Notebook: changes to a nanobody against a DUF2188 domain-containing protein

Target, DUF2188 domain-containing protein (possibly one domain of it): MADDYWATKHPNGWQVKGAGNERATSVHRTQADAWSEAKSRARASGGEAYLTKENGQIRERNTYGRDPRSTKG

Binder, the starting nanobody: QVQLVESGGGLVRTGGSLRLSCAASGSTLSDYDVKWYRQAPGLQREWIATIDTKGGAYYASSVEGRFTGSRENEETVYLYLNNLEPEDTAVYYCEVFTSGGIVSYWGQGTQVTVSS

Predicted starting complex, target first:
């Protein structure tokens, strides 16, 4: 089963959160670190990683599971 | 009070290996996610690995395939650093994080230096 992960703004920095989950999986002090962990988790599960701006709009999306596993980025 | 100590750093040549340890004084690590970060001179601290309480491990792309996190007992979490390159030179820190997300603990760091 593929899981999607979101890196979004958090009062204490930036959070990594699985789609549909109420609690953060991880919180980091910087956007770059949250994005890196979100991508690692999405890659492990074959899902998508989403990075948002501070206002909640999507800034970046990486897909790991909808194409053949040899593609990507 | 959780007090963390990182250890295992040192000077190695390119291609070498080290094992870093993260240990808690007066407590176990079985209930904490453990994250590893590093900070090279003049650069921002960067996340490199998370070892969760269920044994899952996640890595930054820069180290995936070369570094391995392991929980071998309840008191210590290890980070195995293999095939080291000069760019891996940094102070390495572990951090524990509770599910509440409000308080985290850091160690003082352990220096890794990779020479050519």
């Amino acid at each position: 089963m593929a899981d999607d992960y979101w890196a979004t703004k958090h009062p204490n920095g930036w959070q990594v959160k699985g789609a549909g989950n109420e609690r953060a999986t991880s919180v980091h002090r910087t956007q770059a670190d949250a994005w890196s962990e979100a991508k690692s988790r999405a890659r492990a599960s074959g899902g998508e990683a989403y990075l948002t701006k501070e206002n909640g709009q999507i800034r970046e999306r990486n897909t790991y599971g909808r194409d053949p596993r040899s593609t990507k980025g | 009070q959780v007090q963390l100590v990182e250890s295992g750093g040192g000077l190695v040549r390119t291609g070498g290996s080290l094992r870093l340890s993260c240990a808690a004084s007066g407590s176990t690590l079985s209930d904490y996610d453990v994250k590893w970060y590093r900070q090279a001179p003049g650069l921002q601290r960067e996340w490199i690995a998370t070892i969760d309480t269920k044994g899952g491990a996640y890595y930054a792309s820069s180290v995936e395939g070369r570094f391995t996190g392991s929980r071998e007992n309840e008191e210590t979490v290890y980070l195995y650093l293999n095939n080291l390159e000069p760019e891996d030179t940094a102070v390495y820190y572990c951090e524990v994080f509770t599910s509440g997300g409000i308080v985290s603990y850091w160690g003082q760091g352990t220096q890794v230096t990779v020479s050519s």

Structures and outcomes here are computed, not measured: each variant is judged by how favorably a structure prediction model rates its interface, and whether any of these designs really binds is unknown. Numbering is sequential along each chain, not an antibody scheme.

The site on the target has three parts. A loop contributes N12 and A24, a strand runs from T25 to H28, and helical residues D33, S36, E37, S40, R41, R43 and A44 form the other side. The surface is largely polar, with exposed strand backbone and several arginines.

In the starting model, the binder's K35 (CDR1) hydrogen-bonds to the target's S26 and the backbone of V27, and lies along H28. Framework W47 covers H28, D33, S36 and E37, while framework E64 forms a salt bridge with R43. In CDR2, T50 hydrogen-bonds to E37, Y58 rests on S40, R41 and A44, and the backbone of Y59 bonds to S40. In CDR3, E95 pairs with R29 and F97 sits against V27.

1. The first variant carries two changes in CDR3, G100D and G101Y. In the starting model G100 only grazes the target's R23, and G101 makes no steady contact. The pair is predicted to be helpful, and this variant becomes the incumbent. Y101 now lies over A24, S26 and V27 of the target, its side chain bonds to the backbone of A24 and T25, and its own backbone bonds to N12. D100 has no steady contact. A likely reason is that tyrosine brings an aromatic ring and a hydroxyl where glycine had neither, though the two changes are not separated.

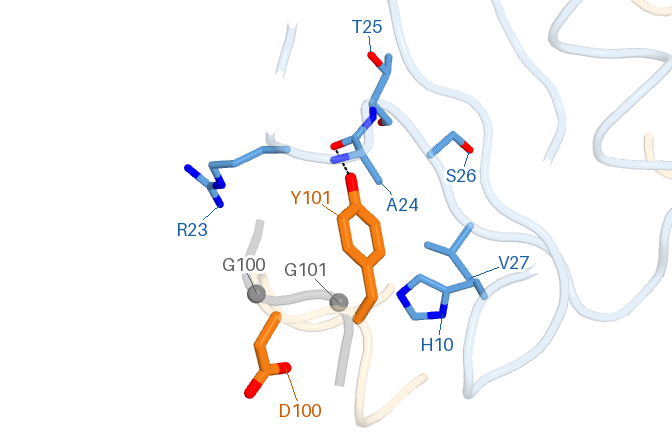
G101Y and G100D beside the target's R23, A24, T25, S26 and V27, with the old side chains gray, the new ones orange and the target's residues blue. These views use one predicted model apiece and draw its polar contacts as dashes; the discussion ignores those that don't recur across predictions.

2. Two CDR2 changes come next, T50H and Y58Q. T50 bonds to the target's E37 and touches it; Y58 covers S40, R41 and A44. Together they are predicted to be strongly harmful, and the incumbent stays. The model does not settle on a reliable placement, so there are no new contacts to interpret. Glutamine lacks tyrosine's aromatic ring, which may contribute, but the share of each change is unknown.

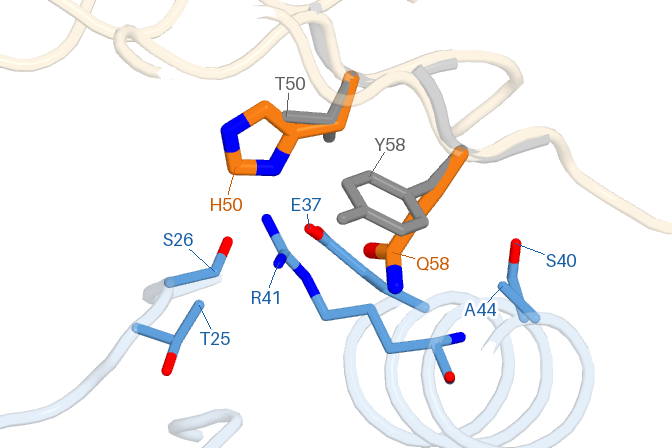
Y58Q and T50H, laid onto the earlier design's pose, near the target's E37, S40, R41 and A44.

3. This variant changes two neighboring aromatics, Y58W and Y59F. Y58 touches the target's S40, R41 and A44, while the backbone of Y59 bonds to S40 and R43. The pair is predicted to be helpful and is carried forward as the incumbent. W58 keeps S40 and R41 but gives up A44, and F59 keeps both backbone bonds. Tryptophan's larger aromatic surface may suit the arginine, but the contact list does not really explain the gain.

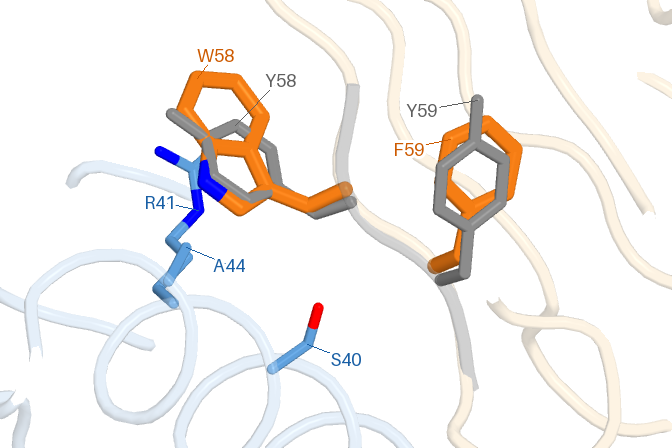
Y58W and Y59F beside the target's S40, R41 and A44.

4. K35P in CDR1 is paired with F59T in CDR2. K35 bonds to the target's S26 and the backbone of V27 and lies against H28; the backbone of F59 bonds to S40 and R43. The model predicts a strongly harmful result, so the incumbent is unchanged. P35 merely brushes H28, and T59 keeps only the S40 bond. The binder's D33 gains a salt bridge with the target's R41, which does not rescue the variant. Proline's side chain cannot hydrogen-bond, a plausible part of the loss.

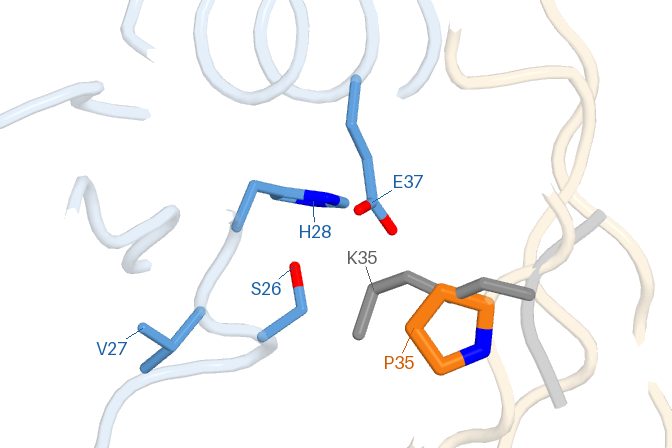
K35P facing the target's S26, V27, H28 and E37.

5. K35M is tried with I102Y in CDR3. K35 holds the same bonds to the target's S26 and V27, and I102 just reaches N12. This combination, too, is predicted to be strongly harmful; the incumbent remains. No dependable placement emerges for either new residue. Methionine is long like lysine but has no charge and cannot donate a hydrogen bond, which may matter here, although I102Y could also be at fault.

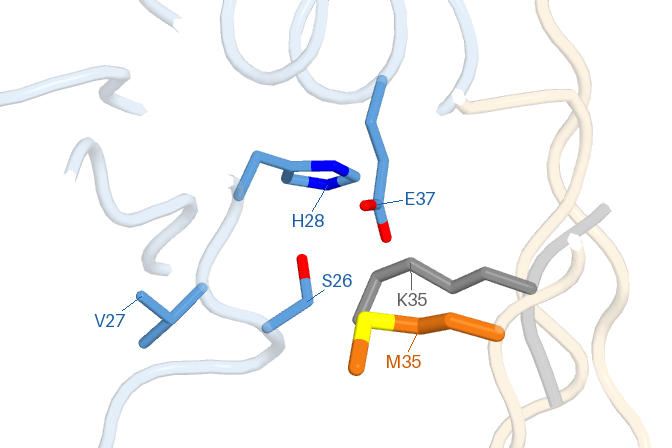
K35M near the target's S26, V27, H28 and E37.

6. W58Y restores the earlier tyrosine, and Y101T shortens the CDR3 side chain. W58 rests on the target's S40 and R41; Y101 covers S26 and V27, with bonds to N12 and the backbone of A24. The pair is predicted to be harmful, and the incumbent stands. Y58 regains A44, but T101 has no steady contact, and the binder's S104 loses a bond to R29. Threonine is probably too small to replace the tyrosine ring, though W58Y may share the blame.

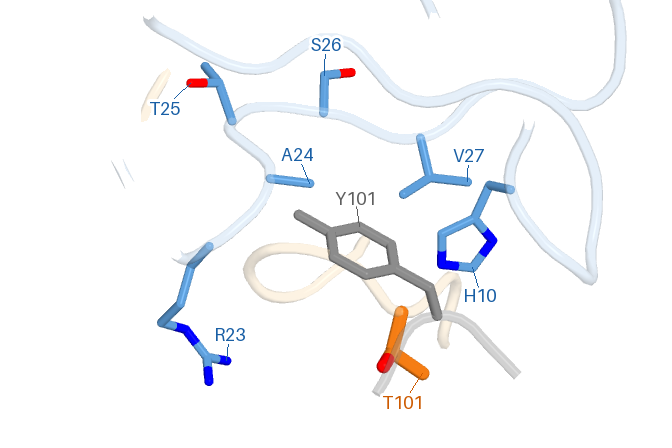
Y101T beside the target's A24, T25, S26 and V27.

7. S99D and Y101F both fall in CDR3. The backbone of S99 bonds to the target's R23, and Y101 makes the contacts described above. Predicted effect: harmless, with no clear difference, so the incumbent is kept. D99 loses the R23 bond. F101 loses the side-chain bond to A24 but still covers A24, S26 and V27, and its backbone still reaches N12. The ring may therefore matter more than the hydroxyl, unless S99D masks a cost.

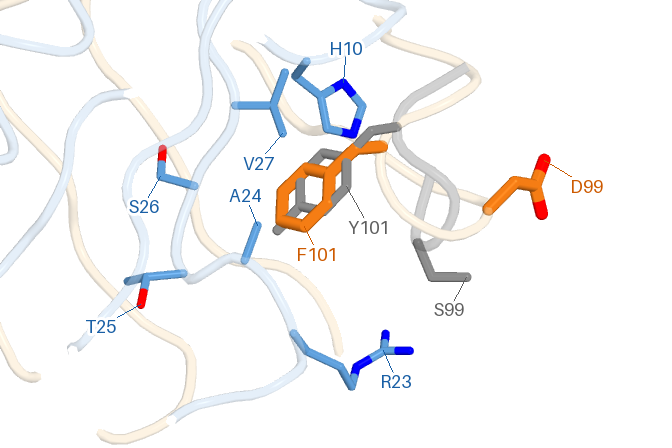
Y101F and S99D near the target's R23, A24, S26 and V27.

8. A single change, F97Q, is made in CDR3. In the incumbent, F97 has only marginal contact with the target's V27 and R29. On its own, this change is predicted to be strongly helpful, and the variant becomes the incumbent. The side chain of Q97 bonds to the backbone of V27, while S104 loses its bond to R29. The inference is that an amide, able to hydrogen-bond, suits exposed strand backbone better than a greasy ring does.

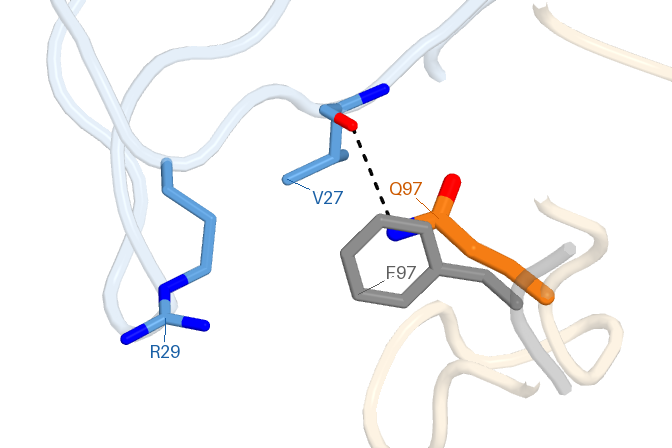
F97Q beside the target's V27 and R29.

9. K35R is tested alone. K35 bonds to the target's S26 and the backbone of V27 and lies against H28. The change is predicted to be harmless, about level with the incumbent, which stays in place. R35 keeps V27 and H28 but drops S26. Y101 shifts toward R23, losing its bond to T25 and its contact with S26. Arginine is also long and positively charged, which probably explains why it is tolerated.

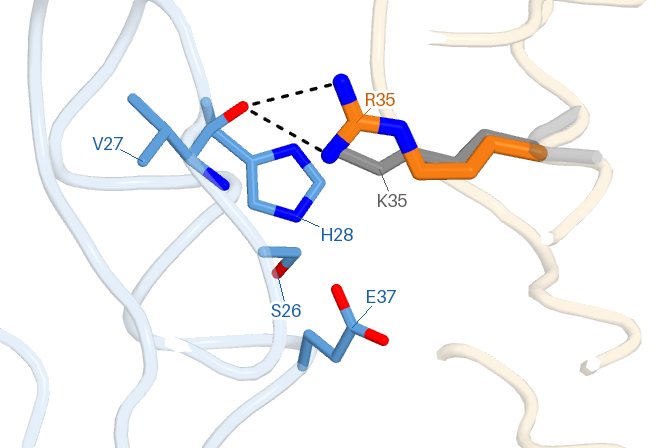
K35R near the target's S26, V27, H28 and E37.

10. K35R returns, now with W58H. The old contacts are K35 with the target's S26, V27 and H28, and W58 with S40 and R41. Here the prediction is strongly harmful, and the incumbent holds. R35 behaves as it did alone, while H58 touches only R41. Since K35R by itself is harmless, suspicion falls on W58H or on the combination; histidine's smaller ring offers less surface.

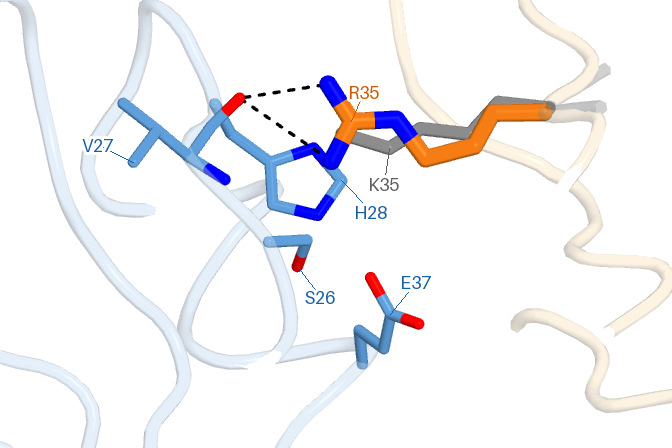
K35R, from the variant that also carries W58H, facing the target's S26, V27, H28 and E37.

11. K35H is combined with D100R. K35 again bonds to the target's S26 and V27, and D100 has slight contact with N12. The pair is predicted to be strongly harmful, leaving the incumbent in place. Neither new residue can be placed with confidence. Histidine is shorter than lysine, and D100R reverses a charge near the target's R23; either could contribute, and the variant cannot say which.

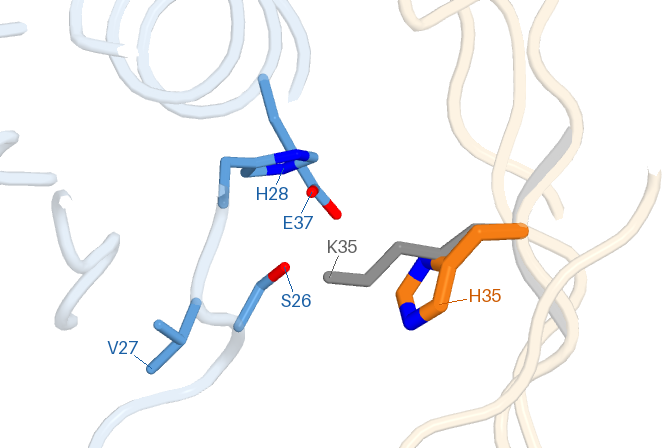
K35H, laid onto the earlier design's pose, near the target's S26, V27, H28 and E37.

12. Q97L is made alone. Q97 holds its side-chain bond to the backbone of the target's V27. The change is predicted to be strongly harmful, so the incumbent survives. L97 only skims V27, and Y101 loses its T25 bond and S26 contact. Leucine is similar in size to glutamine but cannot hydrogen-bond, so the lost polar contact is the likely reason.

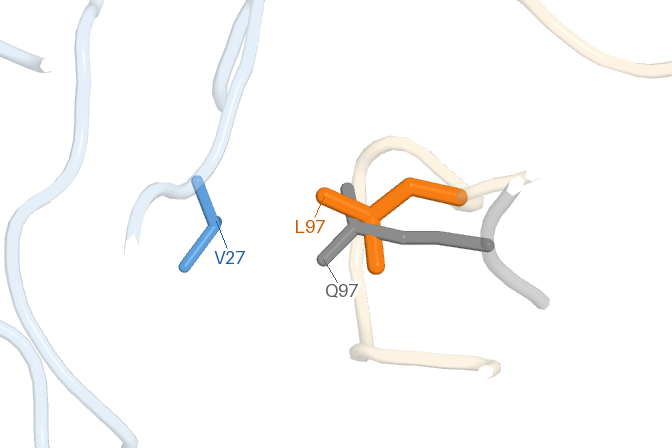
Q97L beside the target's V27.

13. T50W in CDR2 accompanies D100Q in CDR3. T50 bonds to the target's E37; D100 lies at the edge of N12. Together they are predicted to be strongly harmful, and the incumbent is retained. W50 covers T25, S26 and E37, yet K35 loses S26 and H28, and Q100 finds no steady contact. The bulk of tryptophan may disturb its neighbors, though D100Q is not separated from it.

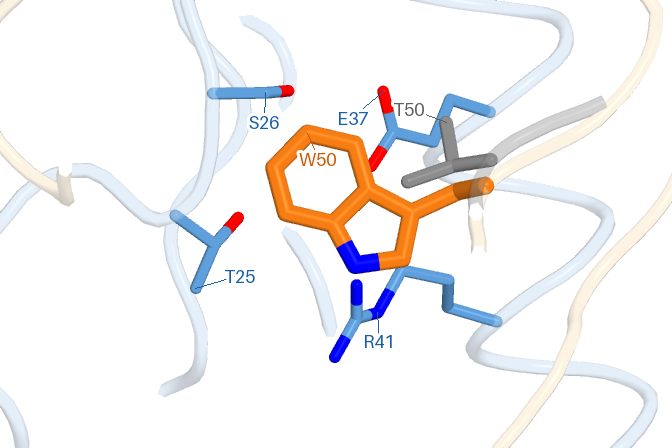
T50W among the target's T25, S26, E37 and R41.

14. F59E and D100E add a negative charge in CDR2 and lengthen one in CDR3. The backbone of F59 bonds to the target's S40 and R43, and D100 just meets N12. The model calls the pair harmful; the incumbent stays. E59 keeps only S40. E100 reaches R23 and A24, but Y101 loses its bonds to A24 and T25. The longer acid may compete with Y101 for the same ground.

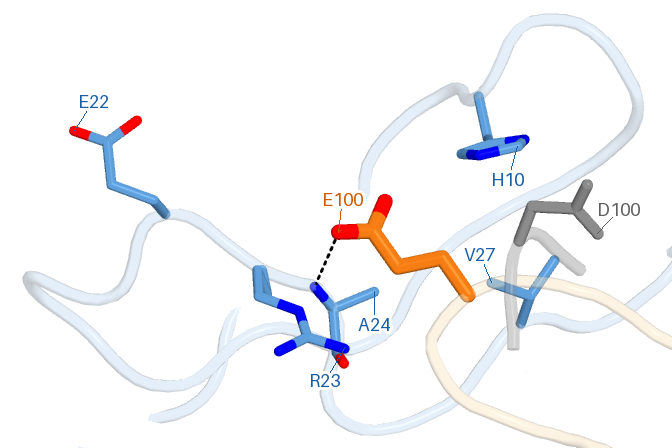
D100E near the target's R23, A24 and V27.

15. Q97G is paired with I102L. Q97 bonds to the backbone of the target's V27, and I102 lightly touches N12. This variant is predicted to be strongly harmful and does not displace the incumbent. G97 makes no steady contact, L102 settles on N12, and Y101 loses A24, T25 and S26. Glycine has no side chain to bond with V27, which may account for much of the loss.

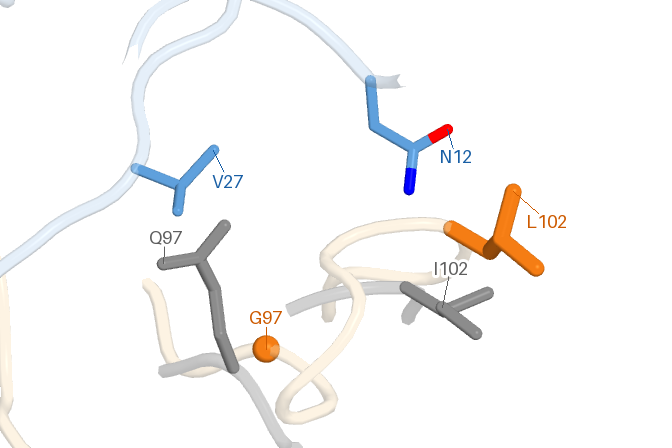
I102L and Q97G beside the target's N12 and V27.

16. D100F joins I102L. Both old residues have only slight contact with the target's N12. Again the prediction is strongly harmful, and the incumbent is unchanged. F100 moves onto H10, L102 onto R29, and E95 recovers its salt bridge with R29. These added contacts do not explain the loss; swapping a charged residue for a greasy one may be part of it.

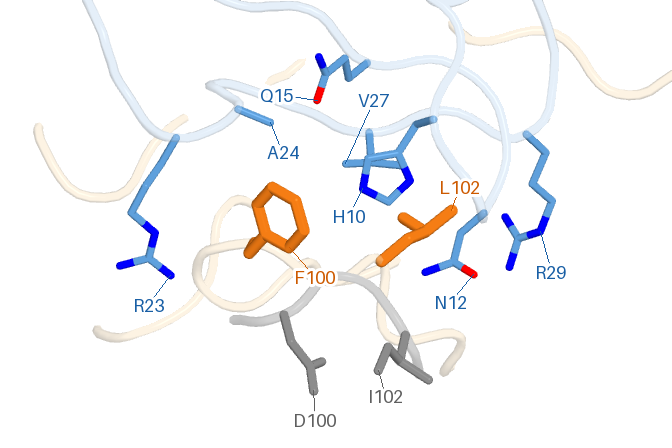
D100F and I102L around the target's H10, N12, R23 and R29.

17. F59Y restores the starting tyrosine, alongside D100E. The backbone of F59 bonds to the target's S40 and R43, and D100 has its slight contact with N12. The pair is predicted to be harmful, and the incumbent remains. Y59 keeps both bonds, so the visible damage is elsewhere: Y101 loses A24, T25 and S26. As with the earlier D100E variant, lengthening the acid may be what unsettles Y101.

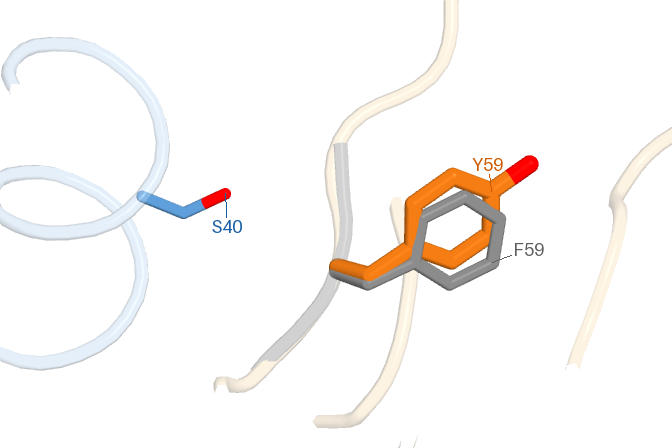
F59Y beside the target's S40.

18. I102L is now tested alone. I102 has marginal contact with the target's N12. The change is predicted to be harmless, with no clear gain, and the incumbent is kept. L102 touches N12 just as lightly. The two side chains are similar in size and greasiness, which fits. This also shifts suspicion in the two earlier I102L pairs toward Q97G and D100F.

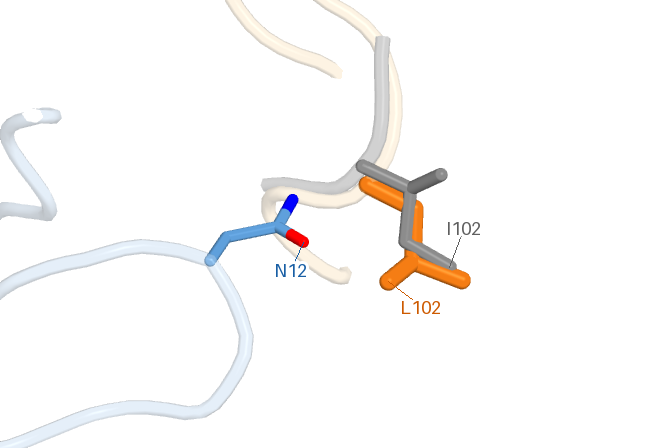
I102L near the target's N12.

19. F59Y is tried once more, now with D100Q. The old contacts are the backbone of F59 with the target's S40 and R43, and D100 at N12. This pair is predicted to be strongly harmful, so the incumbent stands. Y59 keeps its bonds and Q100 rests on R23, but Y101 again loses A24, T25 and S26. The result is worse than F59Y with D100E, so a negative charge at position 100 may be worth keeping.

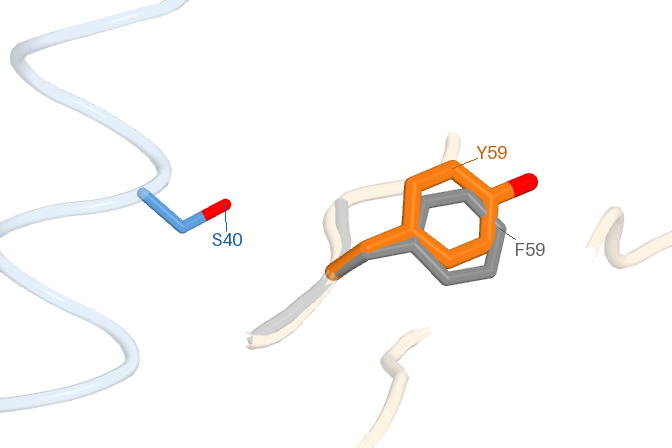
F59Y beside the target's S40.

The overall best is the variant that introduced F97Q, carrying G100D, G101Y, Y58W, Y59F and F97Q. It is predicted to be far better than the start.

Binder, the final design: QVQLVESGGGLVRTGGSLRLSCAASGSTLSDYDVKWYRQAPGLQREWIATIDTKGGAWFASSVEGRFTGSRENEETVYLYLNNLEPEDTAVYYCEVQTSDYIVSYWGQGTQVTVSS

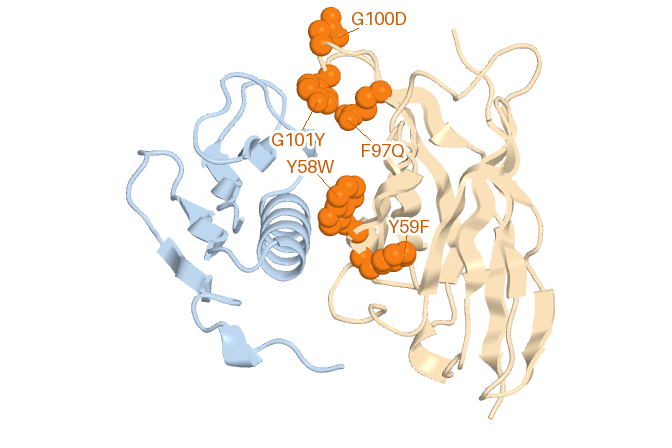
The whole final complex, with the target pale blue, the binder pale orange and the side chains that differ from the start shown as orange spheres.

What does this target want from a binder? The predictions favor meeting its exposed strand with side chains that can hydrogen-bond. The clearest case is position 97: glutamine, which bonds to the backbone of V27, beats phenylalanine and leucine in single changes, and glycine fares badly in a pair. Position 35 favors a long, positively charged side chain. Lysine and arginine are about equal, while proline, methionine and histidine all appear in strongly harmful pairs.

Position 101 favors a large aromatic ring over A24, S26 and V27. Phenylalanine seems tolerated and threonine does not, though both were tested with a second change. At position 100, aspartate is the best choice seen, despite its slight contact. Glutamate, glutamine, arginine and phenylalanine all appear in losing pairs, so the advice is to leave it alone, with the cause uncertain.

Against the helix, tryptophan at position 58 is favored over S40 and R41; tyrosine, histidine and glutamine there all come with losses, but never alone. Threonine at position 50 bonds to E37, and larger replacements coincide with large losses. Position 59 works mainly through its backbone, and phenylalanine is the safe choice. W47, Y37 and E64 also contact the target in the final model, but were never varied, so their importance is untested.

Finally, extra contacts are not a goal in themselves. The salt bridge between the binder's E95 and the target's R29 is absent from the final design and returns in several harmful variants. The predictions favor keeping K35, Q97 and Y101 seated together on the strand over adding contacts at the edge.